# Mutating a nanobody against the UPF0434 protein DPQ33_05315

The starting design is a nanobody whose three binding loops, the CDRs, sit against the UPF0434 protein DPQ33_05315 from Oceanidesulfovibrio indonesiensis.

Target: MAIDKELLDILVSPKTKAPVTLTEDGEGLYCEQEKMVYPIRDDIPIMLVEEAIPFDEWQRGKRQAIKPGKV

Starting nanobody: EVQLVESGGGLVQAGDSLRLSCTASGRLLKNYVMAWFRQAPGKEREFVSVIRMRSGSADYADSVRGRFSISADSAKNTVYLQMNSLKPEDTAVYYCAVGADIRGVALTGTHLYYHWGQGTQVTVSS

The predicted pose of the binder on its target:
């Protein structure tokens, strides 16, 4: 299911309030100012700093934030 | 398309209770929220309460917190608003709305909701 385009236009980074744009695959919201992607999981935008993924890692296929010490 | 049917409005006296219900029908998103807004004459539509239909997590406007309670029957796509200790200031048309579930954003703006009911009148006399 697609997220409404009007909704996407109002979403901003929770950290900097900078604008975000939809990634090419439609699975994230990219903040160019931060170089971070906020994931969309199960059709839910996750606008939380701790879930953001660096854009270079996103482009390499990462879809989960890296957590130290995870088993 | 999605259709919303509200019921339960009426005329009551200050201090009374009312229970509103709203049933959504049609094709809904997997993760959605249902909310109540209200509009008094000459005023803008204002947020009352919201519930995340999958998790049951709820929030309220400060003006109704402790008096109103929102609940959901997700199997029936139905939301309820229990309104206790009603005041004349609660007089309004109450609208049910459906929106997308979003984490990290307050769900209080009307622009976040894409389907609306016709409204049900609640009148509280002093």
């Amino acid at each position: 299911m697609a997220i409404d385009k009007e909704l996407l236009d109002i979403l901003v980074s929770p950290k900097t309030k900078a604008p975000v744009t939809l990634t090419e695959d439609g699975e994230g919201l990219y903040c160019e100012q931060e170089k971070m992607v906020y994931p969309i999981r199960d059709d839910i935008p996750i606008m939380l700093v701790e879930e953001a993924i660096p854009f270079d890692e996103w482009q390499r296929g990462k879809r989960q934030a890296i957590k130290p010490g995870k088993v | 398309e999605v259709q919303l049917v509200e019921s339960g409005g009426g005329l009551v006296q200050a201090g009374d209770s009312l229970r509103l219900s709203c049933t959504a029908s049609g094709r809904l998103l997997k993760n959605y929220v249902m909310a109540w807004f209200r509009q008094a004459p000459g005023k803008e539509r204002e947020f009352v309460s919201v519930i995340r239909m999958r998790s049951g997590s709820a929030d309220y406007a400060d003006s109704v917190r402790g008096r109103f309670s929102i609940s959901a029957d997700s199997a029936k796509n139905t939301v309820y608003l229990q309104m206790n200790s009603l005041k004349p200031e609660d007089t309004a048309v109450y609208y049910c709305a459906v929106g997308a579930d979003i984490r990290g954003v307050a769900l209080t703006g009307t622009h976040l909701y894409y389907h609306w009911g016709q409204g049900t009148q609640v009148t509280v006399s002093s």

Numbering runs sequentially along each chain, without an antibody scheme. In CDR1, Leu29 touches target Met1, Lys30 forms a salt bridge with target Asp42, and Asn31 meets target Asp42 and Ile44. Arg54 of CDR2 also pairs with that aspartate. CDR3 lies along the target loop from Ile44 to Met47 and reaches the target's helical Leu7 and Ile10.

All structures and effects here are computed predictions; binding was never measured. Each mutation is made on the working design, the best one so far.

## Asp101→Ser

What happens when this CDR3 aspartate becomes serine? Predicted affinity falls. Aspartate rests against target Ile44, whereas the serine design cannot be placed reliably on the target. Serine may be too short to cover that isoleucine, and the working design keeps Asp101.

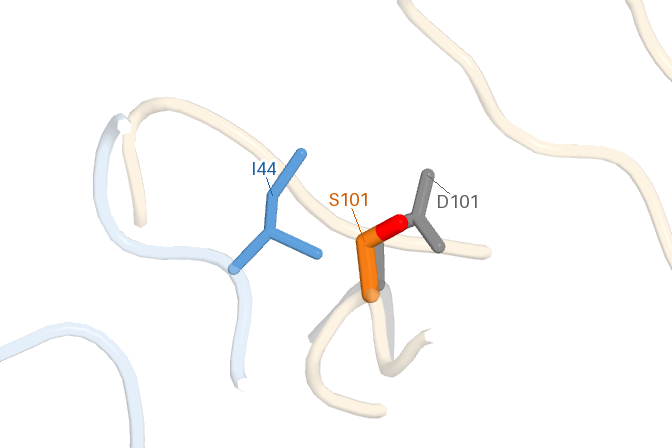
Asp101→Ser beside target Ile44, with the old side chain gray, the new one orange and the target's residues blue. The close-ups each come from a single predicted structure, whose polar contacts are dashed; the text counts only contacts that most of the models share.

## Arg54→Tyr

How does tyrosine compare with arginine in CDR2? Predicted affinity is about level. The salt bridge to target Asp42 disappears and tyrosine finds no lasting contact, so the bridge seems dispensable here, or its loss is offset in a way the contacts do not show. Arg54 stays.

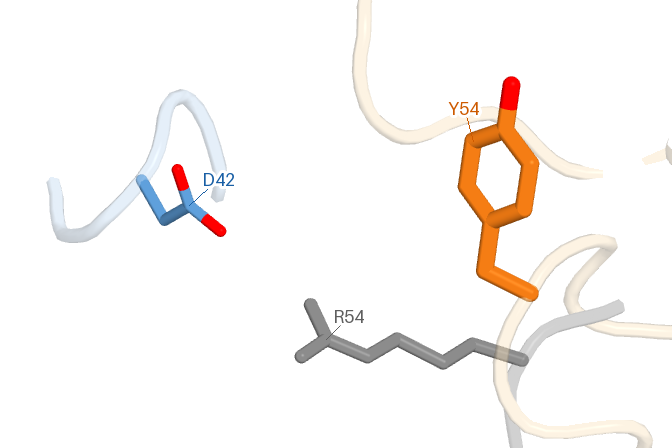
Arg54→Tyr with target Asp42.

## Arg103→Trp

What does tryptophan do at position 103 of CDR3? It makes predicted affinity fall. Arg103 leans on target Ile46 while its backbone hydrogen-bonds to the backbones of target Pro45 and Met47. With tryptophan the complex is uncertain, perhaps because a rigid double ring fits poorly beside the paired backbones. Arginine is retained.

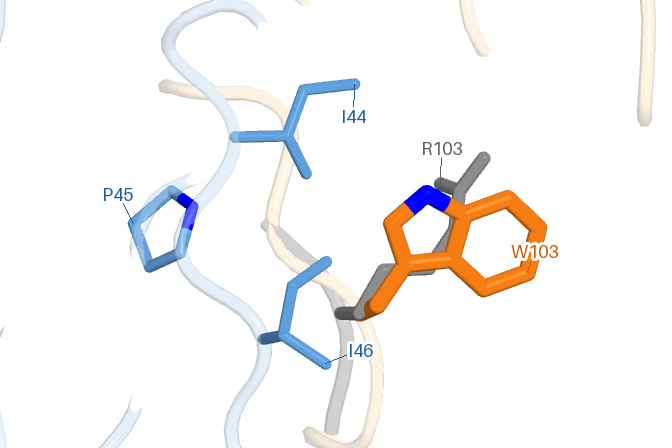
Arg103→Trp near target Ile44, Pro45 and Ile46.

## Leu29→Ser

What if this CDR1 leucine gives way to serine? Predicted affinity rises, and Ser29 joins the working design. Leucine touches target Met1, while serine has no consistent partner in this design, so the contacts do not explain the gain. A small polar residue may simply suit the loop better.

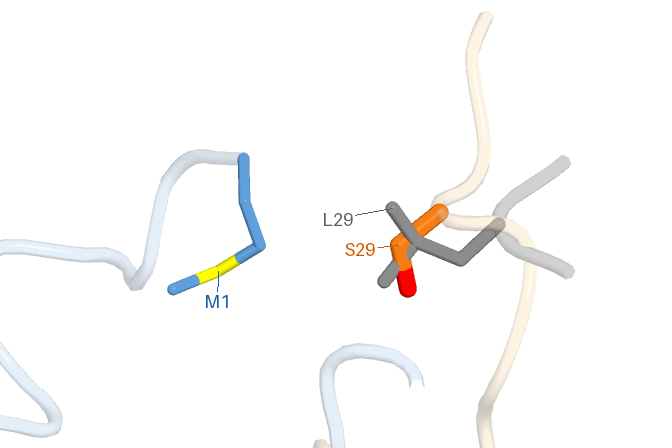
Leu29→Ser beside target Met1.

## Asp101→Gln

How does glutamine fare at binder position 101? Predicted affinity rises sharply, and Gln101 is carried forward. Both residues lie against target Ile44, but glutamine is longer and uncharged. It may cover the isoleucine better while removing a negative charge from the neighbourhood of target Asp42 and Asp43.

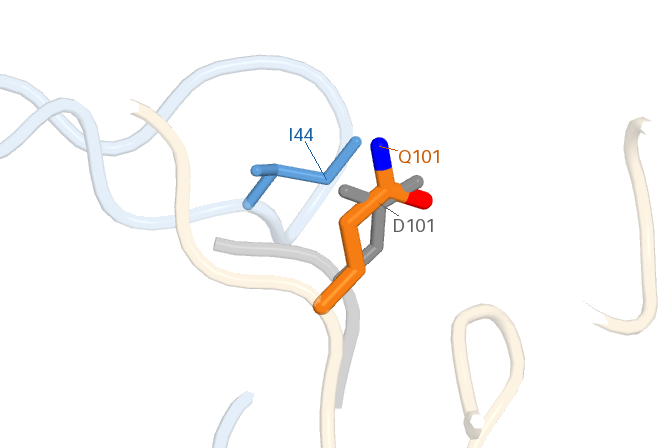
Asp101→Gln with target Ile44.

## Arg103→Phe

What follows when phenylalanine replaces the binder's Arg103? Predicted affinity falls steeply, so arginine stays. Phenylalanine preserves the backbone bonds to target Pro45 and Met47 and touches Ile44 as well as Ile46. These contacts do not account for the loss: touching more of the target is no guarantee of a better design.

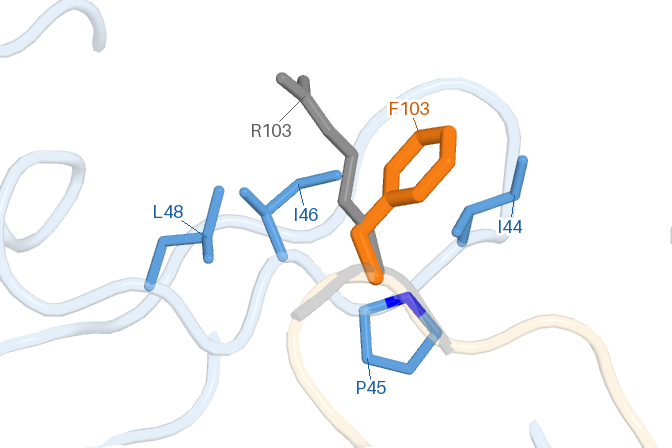
Arg103→Phe among target Ile44, Pro45, Ile46 and Leu48.

## Ile102→Ser

What about serine at the neighbouring CDR3 position? The result is a large fall in predicted affinity. Ile102 nestles against target Leu7, Leu11 and Met47, and without it the nanobody has no dependable placement. A small hydroxyl-bearing side chain probably leaves this hydrophobic patch uncovered. The working design keeps isoleucine.

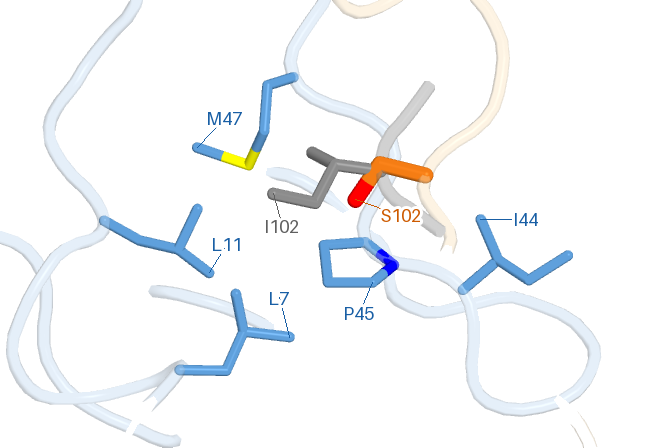
Ile102→Ser laid onto the earlier design's pose, with target Leu7, Leu11, Ile44, Pro45 and Met47.

## Arg103→Ile

Does isoleucine at binder position 103 change anything? Predicted affinity holds roughly steady. The backbone bonds to target Pro45 and Met47 persist, and side-chain contact extends from Ile46 to Ile44 and Leu48. Arginine's charge therefore seems unnecessary here, although with no gain from the swap, Arg103 remains.

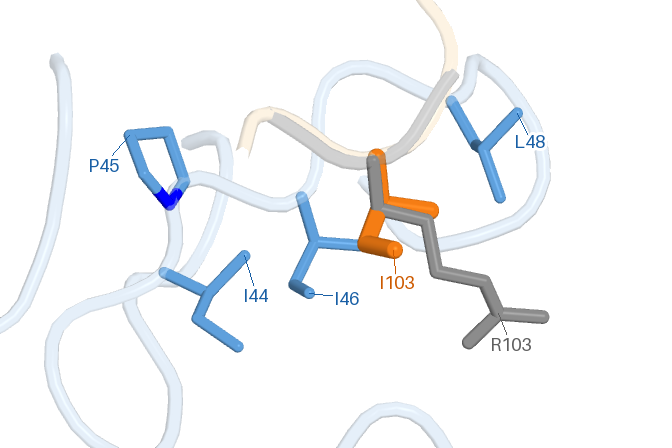
Arg103→Ile alongside target Ile44, Pro45, Ile46 and Leu48.

## Tyr114→Trp

What comes of exchanging tyrosine for tryptophan near the end of CDR3? Predicted affinity rises. Tyrosine hydrogen-bonds to target Asp4 and lies against Asp4 and Glu6. Tryptophan gives up the bond but touches both residues and also reaches target Leu7, so its broader nonpolar face plausibly outweighs the loss. Trp114 enters the working design.

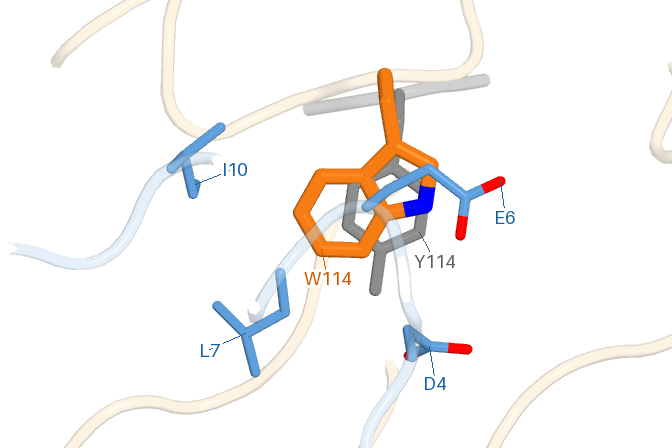
Tyr114→Trp with target Asp4, Glu6, Leu7 and Ile10.

## Trp114→Gln

And if that tryptophan becomes glutamine? Predicted affinity falls a long way. Of target Asp4, Glu6 and Leu7, glutamine reaches only Glu6, and the binder's Leu112 also loses contact with target Ile10. The large ring may help seat this whole stretch of CDR3 on the helix. Trp114 is kept.

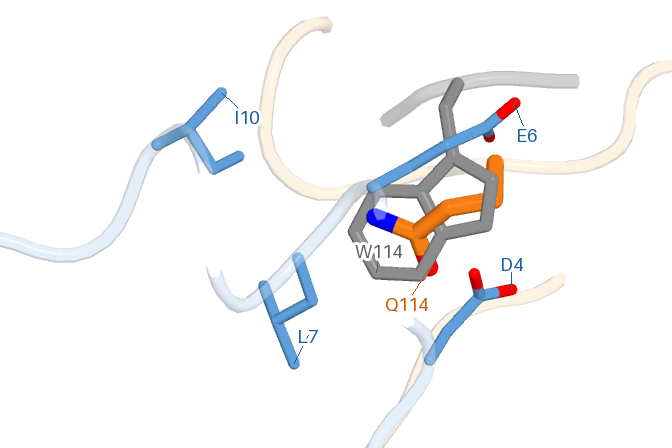
Trp114→Gln near target Asp4, Glu6, Leu7 and Ile10.

## Arg103→Tyr

How does binder position 103 respond to tyrosine? Predicted affinity falls markedly, and the mutation is dropped. Arginine by now touches target Ile44 and Ile46, and tyrosine matches both these contacts and the backbone bonds, leaving no visible cause. Still, tryptophan, phenylalanine and tyrosine all lose ground where isoleucine does not, which suggests that aromatic rings suit this site poorly.

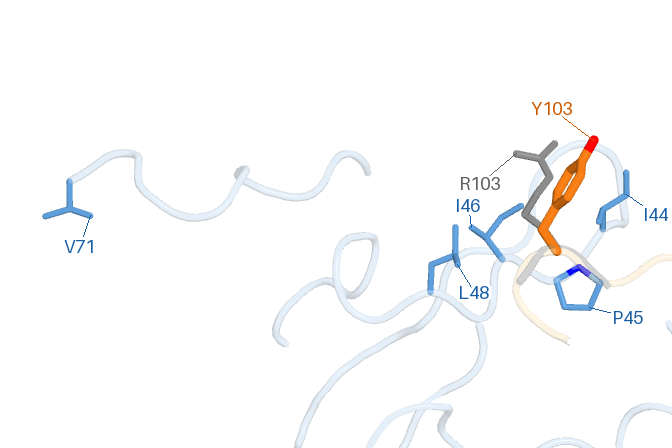
Arg103→Tyr with target Ile44, Pro45, Ile46, Leu48 and Val71.

## Asn31→Tyr

What is the effect of tyrosine at position 31 of CDR1? There is a steep fall in predicted affinity. Asparagine hydrogen-bonds to the backbone of target Asp42 and rests on Ile44, whereas the tyrosine design has no convincing arrangement on the target. A bulky ring probably cannot reproduce the compact amide's bonding geometry. Asn31 stays.

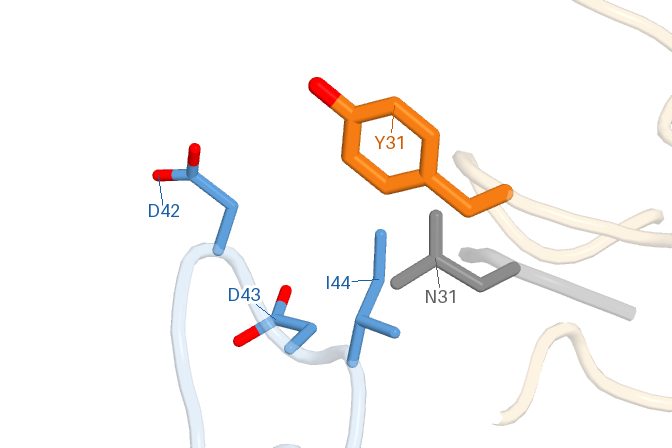
Asn31→Tyr beside target Asp42, Asp43 and Ile44.

## Arg54→Ser

What if the CDR2 arginine becomes serine? Predicted affinity falls sharply, and Arg54 is retained. Nothing replaces its salt bridge to target Asp42. The binder's Lys30 also stops packing against target Asp42 and Asp43, and its Ile102 parts from target Met47, hinting that position 54 helps steady the other loops.

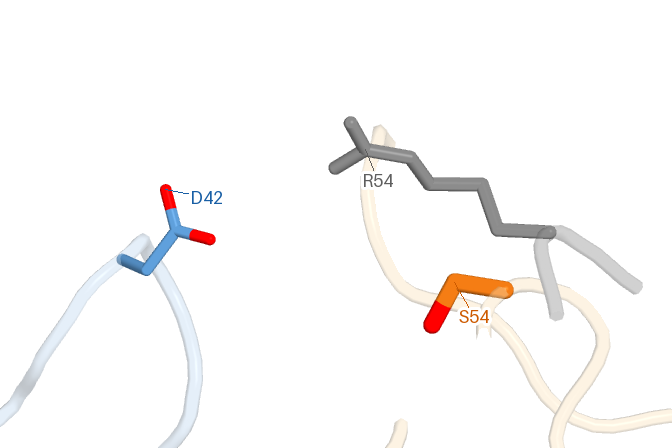
Arg54→Ser with target Asp42.

## Arg54→His

How does histidine do in the same place? Again predicted affinity falls heavily, so arginine remains. Histidine, shorter and mostly neutral, makes no stable target contact, and both the salt bridge and binder Lys30's packing against target Asp42 are lost. Since tyrosine was tolerated earlier, charge alone is an incomplete explanation. Side-chain size may count, or the bridge may matter more in the current design.

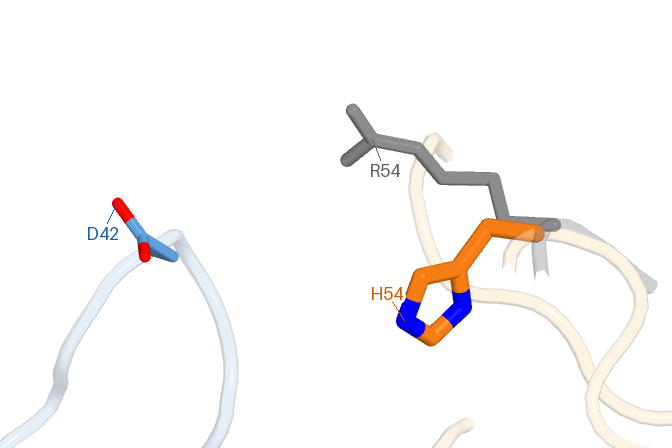
Arg54→His next to target Asp42.

## Gln101→Met

What does methionine bring to position 101 of CDR3? It brings a large fall in predicted affinity. Like glutamine it touches target Ile44, so the contacts cannot tell them apart. Taken with aspartate and serine, the result suggests a need for both length and a neutral polar tip. Gln101 is kept.

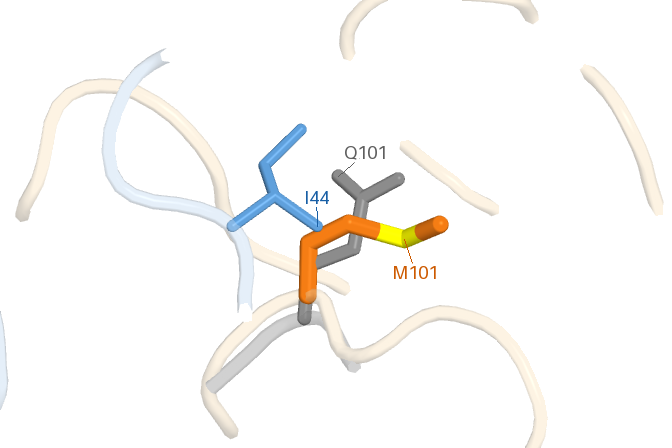
Gln101→Met beside target Ile44.

## Trp114→His

How does histidine compare with tryptophan at binder position 114? Predicted affinity falls far below that of the working design, which keeps Trp114. Histidine hydrogen-bonds to target Asp4 but gives up the packing against Asp4, Glu6 and Leu7. Binder Lys30 also loses its packing against target Asp42 and Asp43 and its salt bridge to Asp43. As with tyrosine, a hydrogen bond seems worth less here than broad coverage.

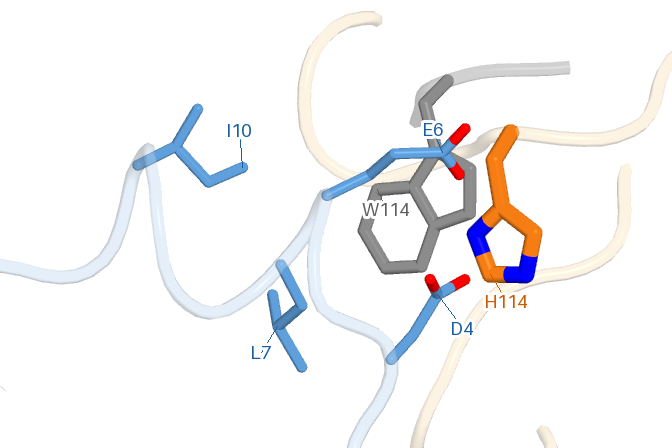
Trp114→His with target Asp4, Glu6, Leu7 and Ile10.

## Ser29→His

What happens with histidine at position 29 of CDR1? Predicted affinity falls steeply, and serine stays. In the working design Ser29 now hydrogen-bonds to target Asp4. Histidine merely rests against that residue, while binder Trp114 loses contact with it and binder Lys30 no longer packs against target Asp42. Leucine also trails serine, so bulk here may crowd the interface.

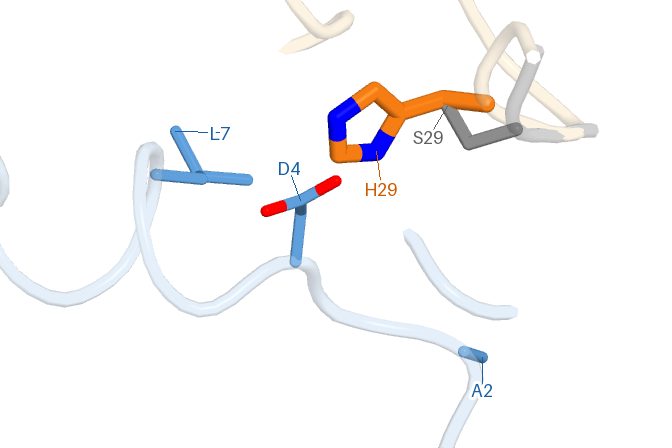
Ser29→His near target Ala2, Asp4 and Leu7.

## Lys30→Asn

What if the adjacent CDR1 lysine becomes asparagine? Predicted affinity falls by a wide margin. Lysine lies along target Asp42 and Asp43 and forms salt bridges with both, whereas asparagine only grazes Asp43. It probably lacks the reach and positive charge that suit this acidic pair. Lys30 is retained.

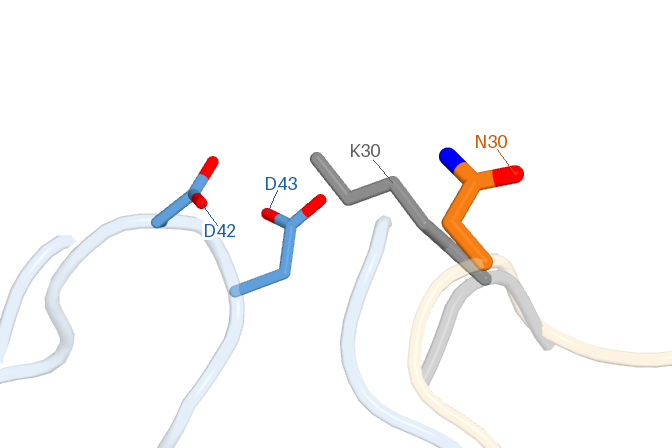
Lys30→Asn with target Asp42 and Asp43.

## Leu29→Ser + Asp101→Gln + Tyr114→Trp

The best design overall carries these three mutations. Its predicted affinity is far above that of the starting nanobody, and its interface is modelled with confidence.

Final nanobody: EVQLVESGGGLVQAGDSLRLSCTASGRLSKNYVMAWFRQAPGKEREFVSVIRMRSGSADYADSVRGRFSISADSAKNTVYLQMNSLKPEDTAVYYCAVGAQIRGVALTGTHLYWHWGQGTQVTVSS

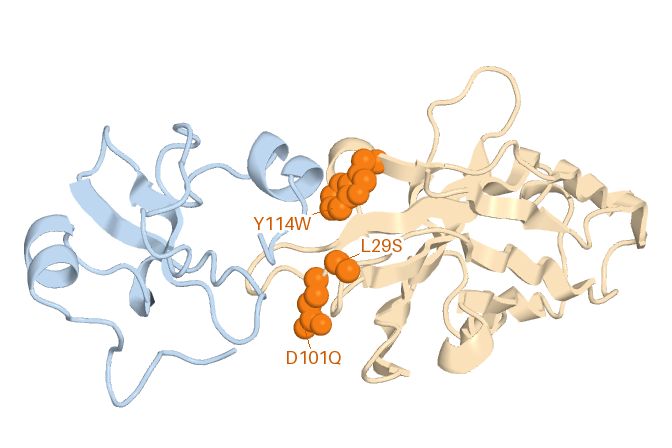
The whole final complex, with the target pale blue, the binder pale orange and the side chains from Leu29→Ser + Asp101→Gln + Tyr114→Trp as orange spheres.

## What this target wants from a binder

At the target's acidic Asp42 and Asp43, the predictions favor long, positive side chains: binder Lys30 pairs with both and Arg54 with Asp42, while the compact amide of Asn31 bonds to the target backbone. Asparagine at 30, tyrosine at 31, and serine or histidine at 54 are all disfavored, although tyrosine at 54 is neutral in the starting design.

On the hydrophobic surface, they favor isoleucine at binder position 102 against target Leu7, Leu11 and Met47, and glutamine at 101 against target Ile44. Serine is best avoided at either position, as are aspartate and methionine at 101. Binder position 103 pairs with the target backbone and accepts arginine or isoleucine, but none of the aromatic residues tried. Binder Val105 and Leu112 touch target Met47 and Ile10 respectively, though their importance is untested.

Near the target's N-terminus, the predictions favor a broad tryptophan at binder position 114, covering target Asp4, Glu6 and Leu7, over the smaller tyrosine, histidine or glutamine. At binder position 29 they favor the reverse: a small serine that can hydrogen-bond to target Asp4, in preference to the bulkier leucine or histidine.